The target is the Peptidase M15A C-terminal domain-containing protein from Enterobacterales, possibly just one domain of it: MAPTPLSAHFNKEEFACNDGCGGDFDVPPELINILEIARAAFNEPIHINSGFRCVPYNHVVGGATNSFHLKAWAADIVINNVSPKKVYDYFDQTDPDKYGVIEYDTFVHIDVRAIKYHKPLN

The starting binder was a nanobody (VHH) of 118 residues: EVQLVESGGRLVRTGGSLRLSCAASGSGFGTYIMGWFRQAPGKEREVVALINPDGSIPWHADFVKGRFTISRDNAKNTVYLQMNSLKPEDTAVYYCAAISMNTKKNYWGQGTQVTVSS

The site took in a target stretch from E14 to D19, running from helix into loop, a strand around H47 and N49, and a helix bearing P56, Y57, H59, V60 and V61. The nanobody's CDR1 and CDR2 lay against that last helix, while CDR3 gathered around target N18 and reached the strand. Numbering is sequential along each chain, not by an antibody scheme.

Every structure and binding verdict here came from computation, not experiment. Each mutant was built on and compared with the best design so far, called the incumbent.

## Mutant 1: I33P and M101Q

Binder I33 in CDR1 rested against target Y57 and V60, while M101 in CDR3 touched target V61 and hydrogen-bonded through its backbone to N18. Predicted binding was examined for I33P with M101Q, and the result was a large loss relative to the start.

No reliable pose emerged. Proline may have distorted CDR1, or glutamine may have been too polar beside V61, but the pair could not be disentangled.

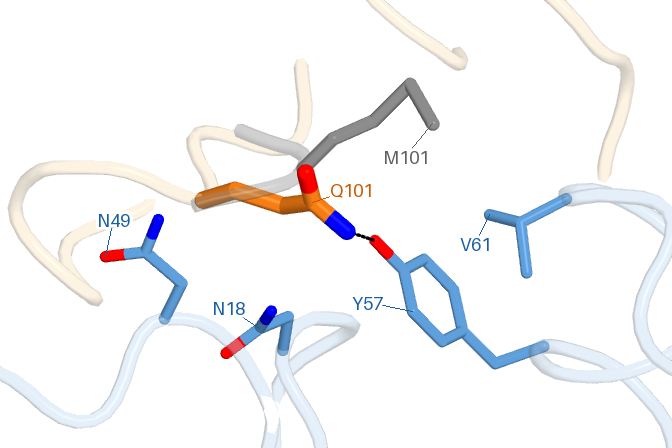
M101Q near target N18, N49, Y57 and V61, with the old side chain gray, the new one orange and target residues blue. The close-ups each come from a single predicted structure, whose polar contacts are dashed; only those that persist from model to model count as bonds in the text.

## Mutant 2: I33V

This replacement trimmed one carbon from the isoleucine lying on target Y57 and V60. Per the model, I33V probably boosted affinity, and it became the incumbent.

Valine touched the same two residues, so the contacts did not explain the gain. A smaller side chain that was still branched and hydrophobic may have sat more comfortably against the helix.

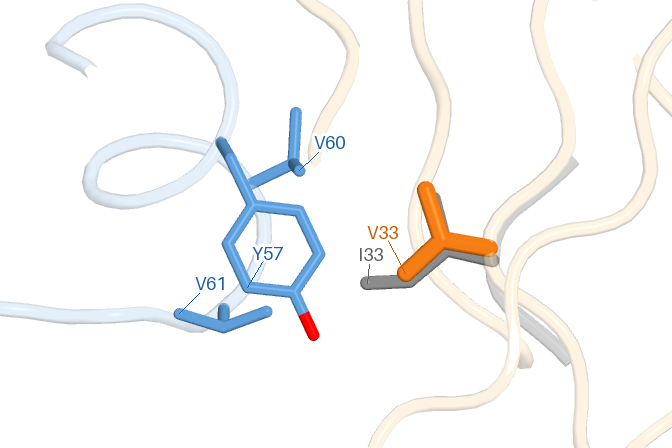
I33V beside target Y57, V60 and V61.

## Mutant 3: L50P

Binder L50 in CDR2 leaned on target P56 and V60. After L50P, the binder showed a large loss in predicted affinity relative to the incumbent.

Proline kept only V60, and the pose shifted. Binder F37 met target D19 and Y57, and binder E44 met C21, but I57 and P58 let go of target H59, and I99 left N18. Proline's short reach and missing backbone NH probably undermined this side of the interface.

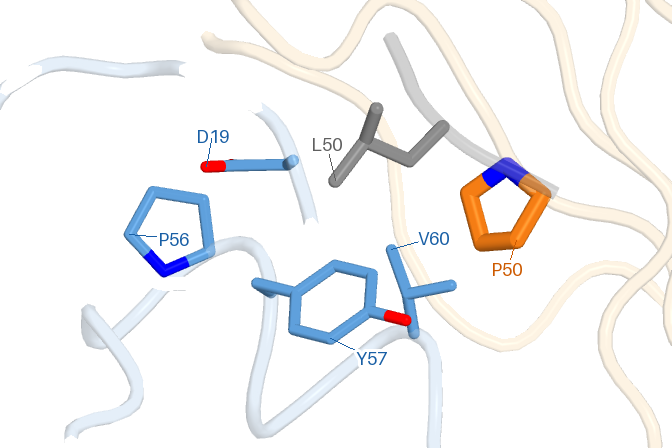
L50P with target D19, P56, Y57 and V60.

## Mutant 4: N106H

Binder N106 in CDR3 hydrogen-bonded to the backbone of target N18. Binding was modelled for N106H, and the result was a loss relative to the incumbent.

Histidine only grazed target N18 and G20, and the bond was gone, although binder K104 picked up target F15. The ring likely could not place a polar atom where the small amide had.

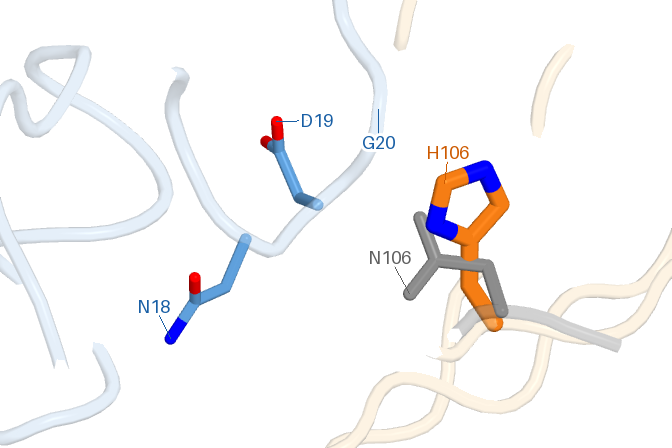
N106H next to target N18, D19 and G20.

## Mutant 5: M101E and T103S

Binder M101 lay on target V61 with its backbone bonded to N18, whereas T103 just brushed target N18 and N49. Per the model, M101E with T103S probably lowered affinity sharply.

E101 kept both contacts and added a hydrogen bond to target Y57, which binder I99 now touched too, while S103 made no lasting contact. However, the new carboxylate sat near target D76. Charge repulsion plausibly outweighed the additions, though T103S may have contributed.

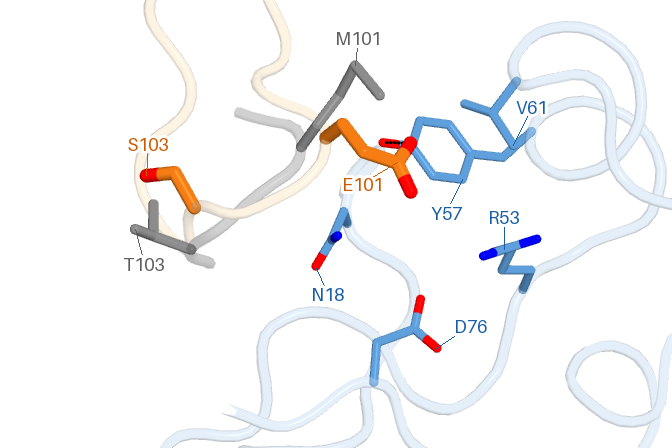
M101E and T103S among target N18, Y57, V61 and D76.

## Mutant 6: W59V

The CDR2 tryptophan W59 covered target P56 and H59. After W59V, the binder's expected affinity fell far below the incumbent's.

The complex could not be placed with confidence. An indole offers a broad, flat face to proline and histidine rings, and valine was probably too small to stand in for it.

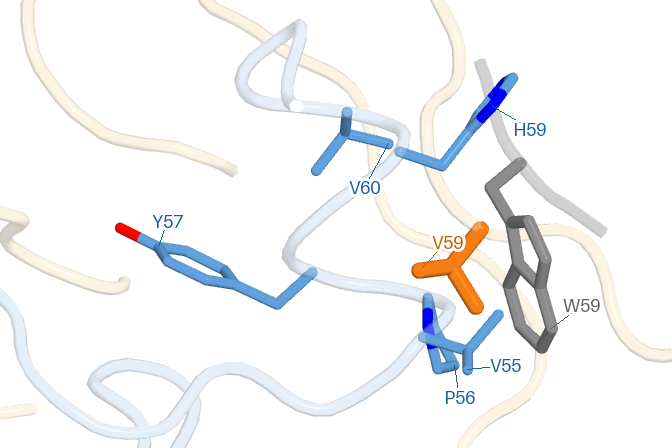
W59V laid onto the incumbent's pose, near target P56, H59 and V60.

## Mutant 7: K104L and N106L

Binder K104 lay along target E14, A16 and N18, hydrogen-bonding to N18 and to the backbones of E14 and I48. Binder N106 bonded to the N18 backbone. Binding was computed with leucine at both positions, and the result was a large loss against the incumbent.

There was no trustworthy pose to inspect. Leucine side chains cannot form hydrogen bonds, so CDR3 presumably lost polar anchoring, though this mutant alone could not divide the blame.

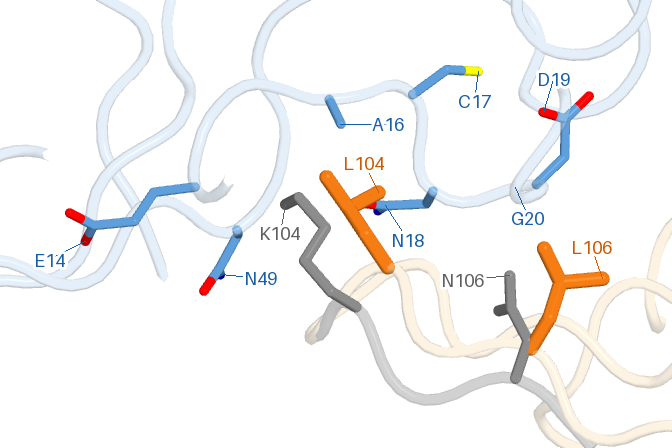
K104L and N106L laid onto the incumbent's pose, near target E14, A16, N18 and D19.

## Mutant 8: K104N

Here a shorter, neutral but still polar residue replaced the lysine that reached target E14, A16, N18 and I48. Per the model, K104N probably lowered affinity.

Asparagine bonded to the backbones of target E13 and E14 and still touched E14, but gave up A16, N18 and I48. Elsewhere, binder N52 met target V60 and the T103 backbone bonded to N18. The amide seemed able to do only part of lysine's job.

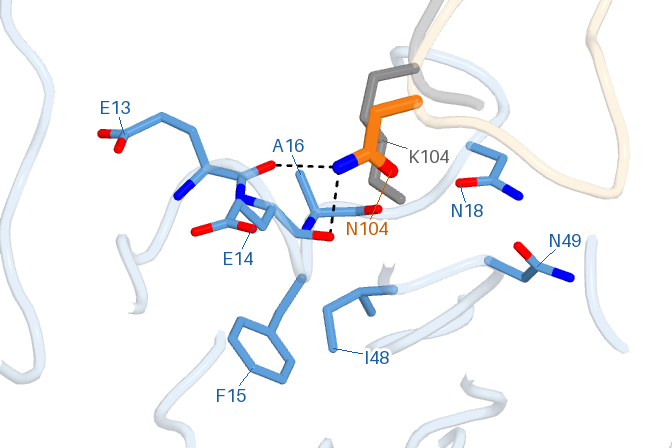
K104N with target E13, E14, A16, N18 and I48.

## Mutant 9: K104I

The same lysine, with its hydrogen bonds to target E14, N18 and I48, was exchanged for a branched hydrocarbon. After K104I, the binder showed a steep drop in predicted affinity from the incumbent.

No dependable pose was found. Since asparagine had cost less, the position appeared to need hydrogen bonding, ideally with lysine's length and perhaps its charge.

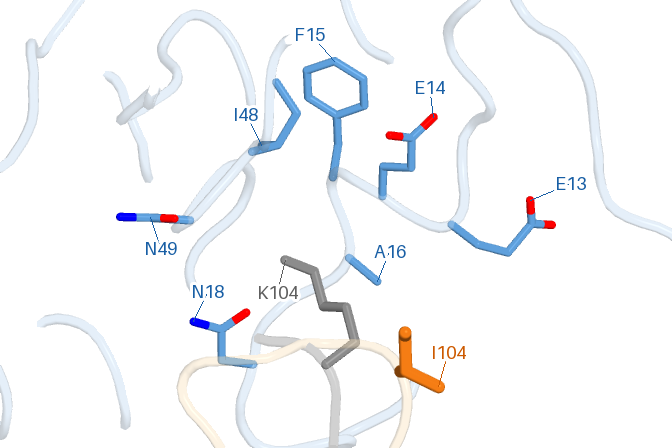
K104I laid onto the incumbent's pose, near target E14, A16, N18 and I48.

## Mutant 10: N102Y

In the incumbent, binder N102 in CDR3 rested on target N49. Predicted binding was examined for N102Y, and the result was rough parity, so the incumbent stayed.

Tyrosine only skimmed target N18 and N49, while binder N52 gained a contact with V60. The position apparently had room for a ring but offered it little to lie against.

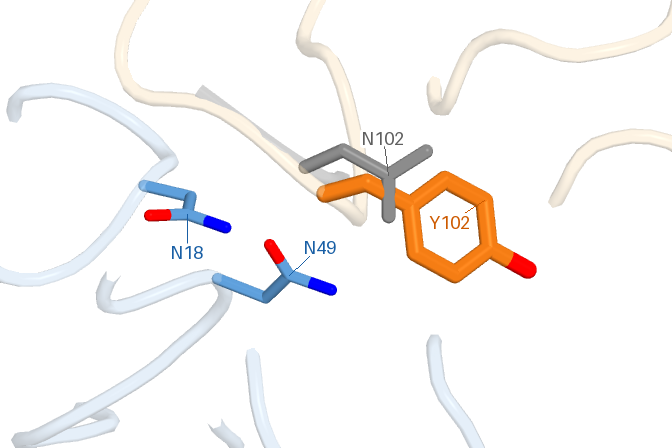
N102Y beside target N18 and N49.

## Mutant 11: V33M

Binder V33, set against target Y57 and V60, gave way to a longer, unbranched side chain. Per the model, V33M probably cut affinity by a wide margin.

The prediction settled on no clear arrangement. With valine ahead of isoleucine and methionine far behind, the likeliest reading was a tight space that suited a compact, branched residue.

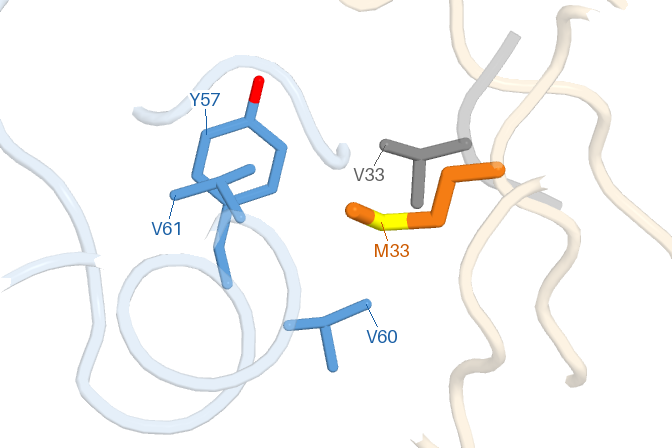
V33M against target Y57, V60 and V61.

## Mutant 12: M101Y

Binder M101 had its side chain on target V61 and its backbone bonded to N18. After M101Y, the binder showed a large loss in modelled affinity relative to the incumbent.

The pose was too uncertain to read contacts from. A rigid ring may not have fitted where flexible methionine did. Mutants carrying glutamine or glutamate here had also fared badly, but only this one changed the position alone.

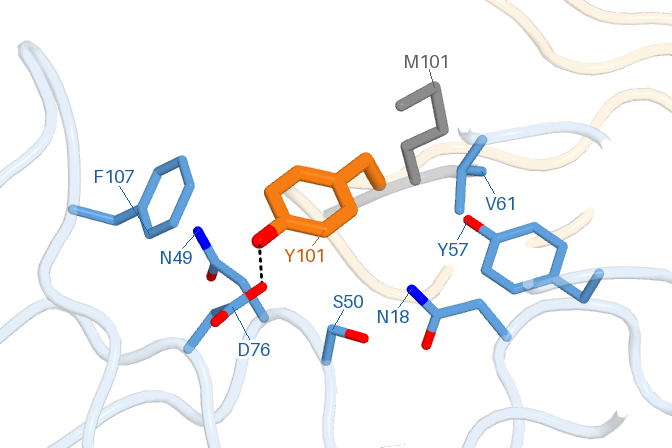
M101Y among target N18, N49, Y57, V61 and D76.

## Mutant 13: N102T

A small, branched threonine replaced the binder asparagine that touched target N49. Binding was modelled for N102T, and the result was a gain, so it joined I33V in the incumbent.

T102 kept N49 and made a backbone hydrogen bond to target H47, as N102 had in the starting design. Binder K104 meanwhile lost its bond to target I48. Threonine favors extended backbones and may have steadied CDR3 beside the target strand.

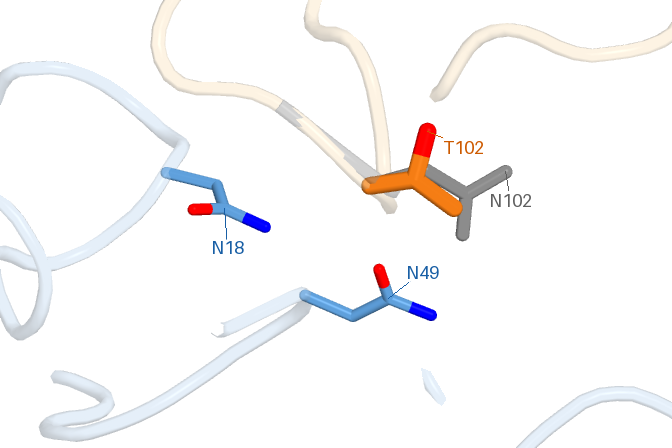
N102T beside target N18 and N49.

## Mutant 14: L50W and I51Y

Binder L50 contacted target P56 and V60, and its neighbor I51 scarcely reached V60. Per the model, L50W with I51Y probably weakened binding severely.

No credible complex resulted. Tryptophan may have been too bulky against the helix, or tyrosine may have disturbed the nanobody's core, toward which this position usually points. Neither was tried alone.

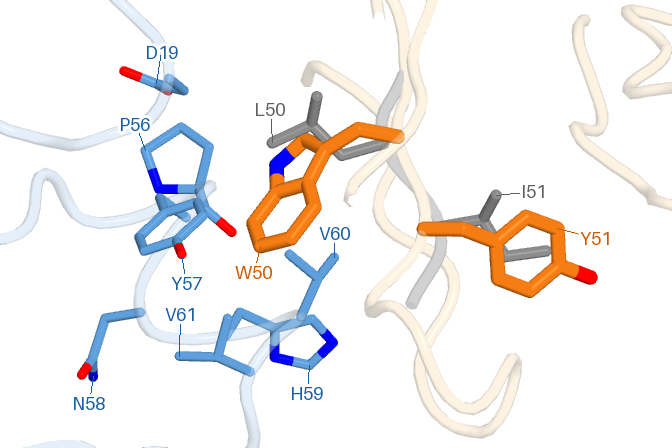
L50W and I51Y laid onto the incumbent's pose, near target D19, P56, Y57 and V60.

## Mutant 15: N106L

Binder N106 by now hydrogen-bonded to the backbones of both target N18 and D19. After N106L, the binder's predicted affinity was far below the incumbent's.

The model gave no firm placement. Leucine is close to asparagine in size, which pointed to the missing amide as the cause. The earlier histidine result suggested that the geometry of the polar group mattered too.

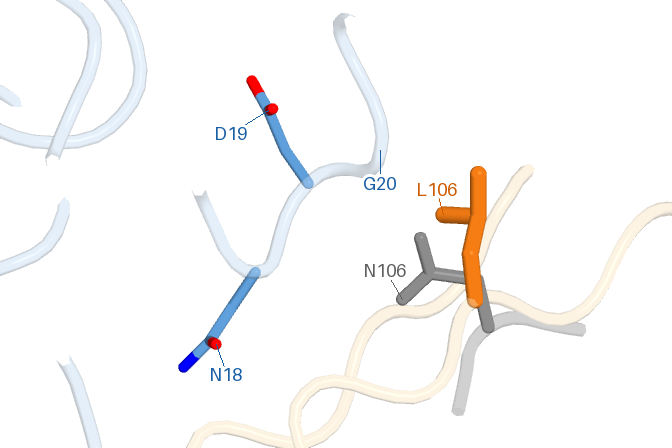
N106L laid onto the incumbent's pose, near target N18, D19 and G20.

## Mutant 16: L50F and P58T

Binder L50 sat on target P56 and V60, and the backbone of binder P58 bonded to target H59. Binding was computed for L50F with P58T, and the result was a gain over the incumbent, so both were carried forward.

F50 kept leucine's partners and added target D19 and Y57, bridging loop and helix, while T58 preserved the H59 bond. The ring's wider coverage was a plausible cause, but threonine might also have helped the CDR2 backbone, and no mutant separated them.

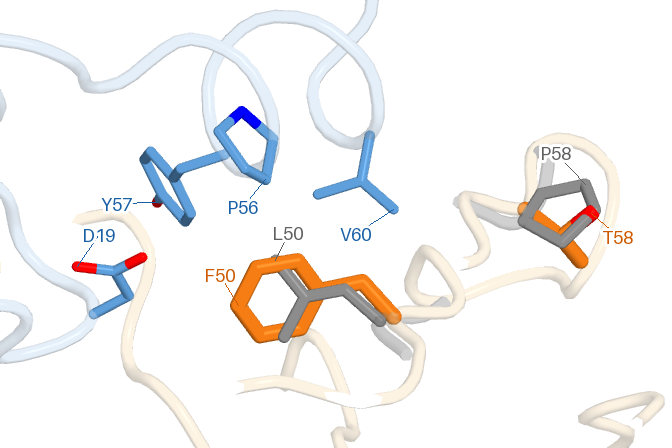
L50F and P58T with target D19, P56, Y57 and V60.

## Mutant 17: F50Y and I99P

Binder F50 spanned target D19, P56, Y57 and V60, and I99 in CDR3 lay against target N18 and D19. Per the model, F50Y with I99P probably lowered affinity greatly.

No reliable structure was available to explain it. The added hydroxyl may have been buried without a partner, or proline may have bent CDR3 away from N18.

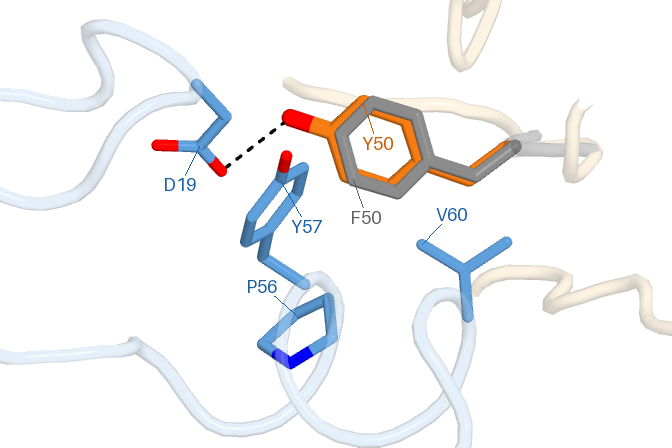
F50Y near target D19, P56, Y57 and V60.

## The final design and what the target wants

The best design was mutant 16, which carried I33V, L50F, P58T and N102T and ranked far above the start in predicted binding, with a confidently modelled interface: EVQLVESGGRLVRTGGSLRLSCAASGSGFGTYVMGWFRQAPGKEREVVAFINPDGSITWHADFVKGRFTISRDNAKNTVYLQMNSLKPEDTAVYYCAAISMTTKKNYWGQGTQVTVSS

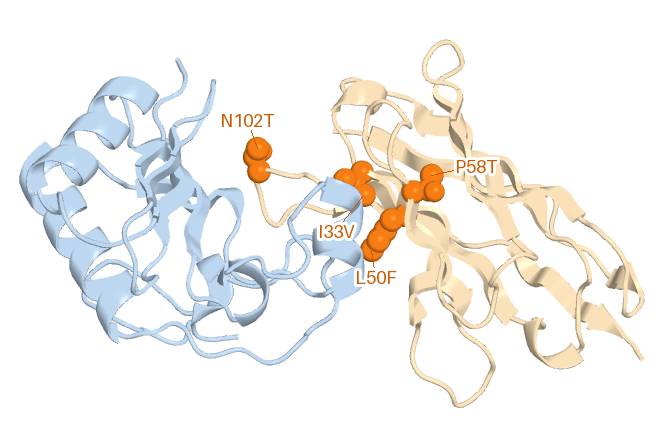
The whole final complex, with the target pale blue, the binder pale orange and side chains that differ from the start as orange spheres.

Against the target helix from P56 to V61, the predictions favored hydrophobic binder residues of well-matched size: compact valine at 33, broad tryptophan at 59, flexible methionine at 101, and phenylalanine at 50, tested only alongside T58. Binder N52 and I57 added contact with target V60, and the T58 backbone held H59.

Around target N18, they favored a largely polar grip. Binder I99 lay on the loop, the S100 and M101 backbones bonded to N18, and a long lysine at 104 and a small asparagine at 106 bonded to the target backbone. Threonine did best of the residues seen at binder 102, beside target H47 and N49.

The predictions argued against aliphatic replacements at binder 104 or 106, methionine at 33, a small residue at 59 and tyrosine at 101. Proline at 50 was also costly. Prolines at 33 or 99, an acid near target D76, and large aromatics at both 50 and 51 looked worth avoiding too, though that evidence came only from double mutants.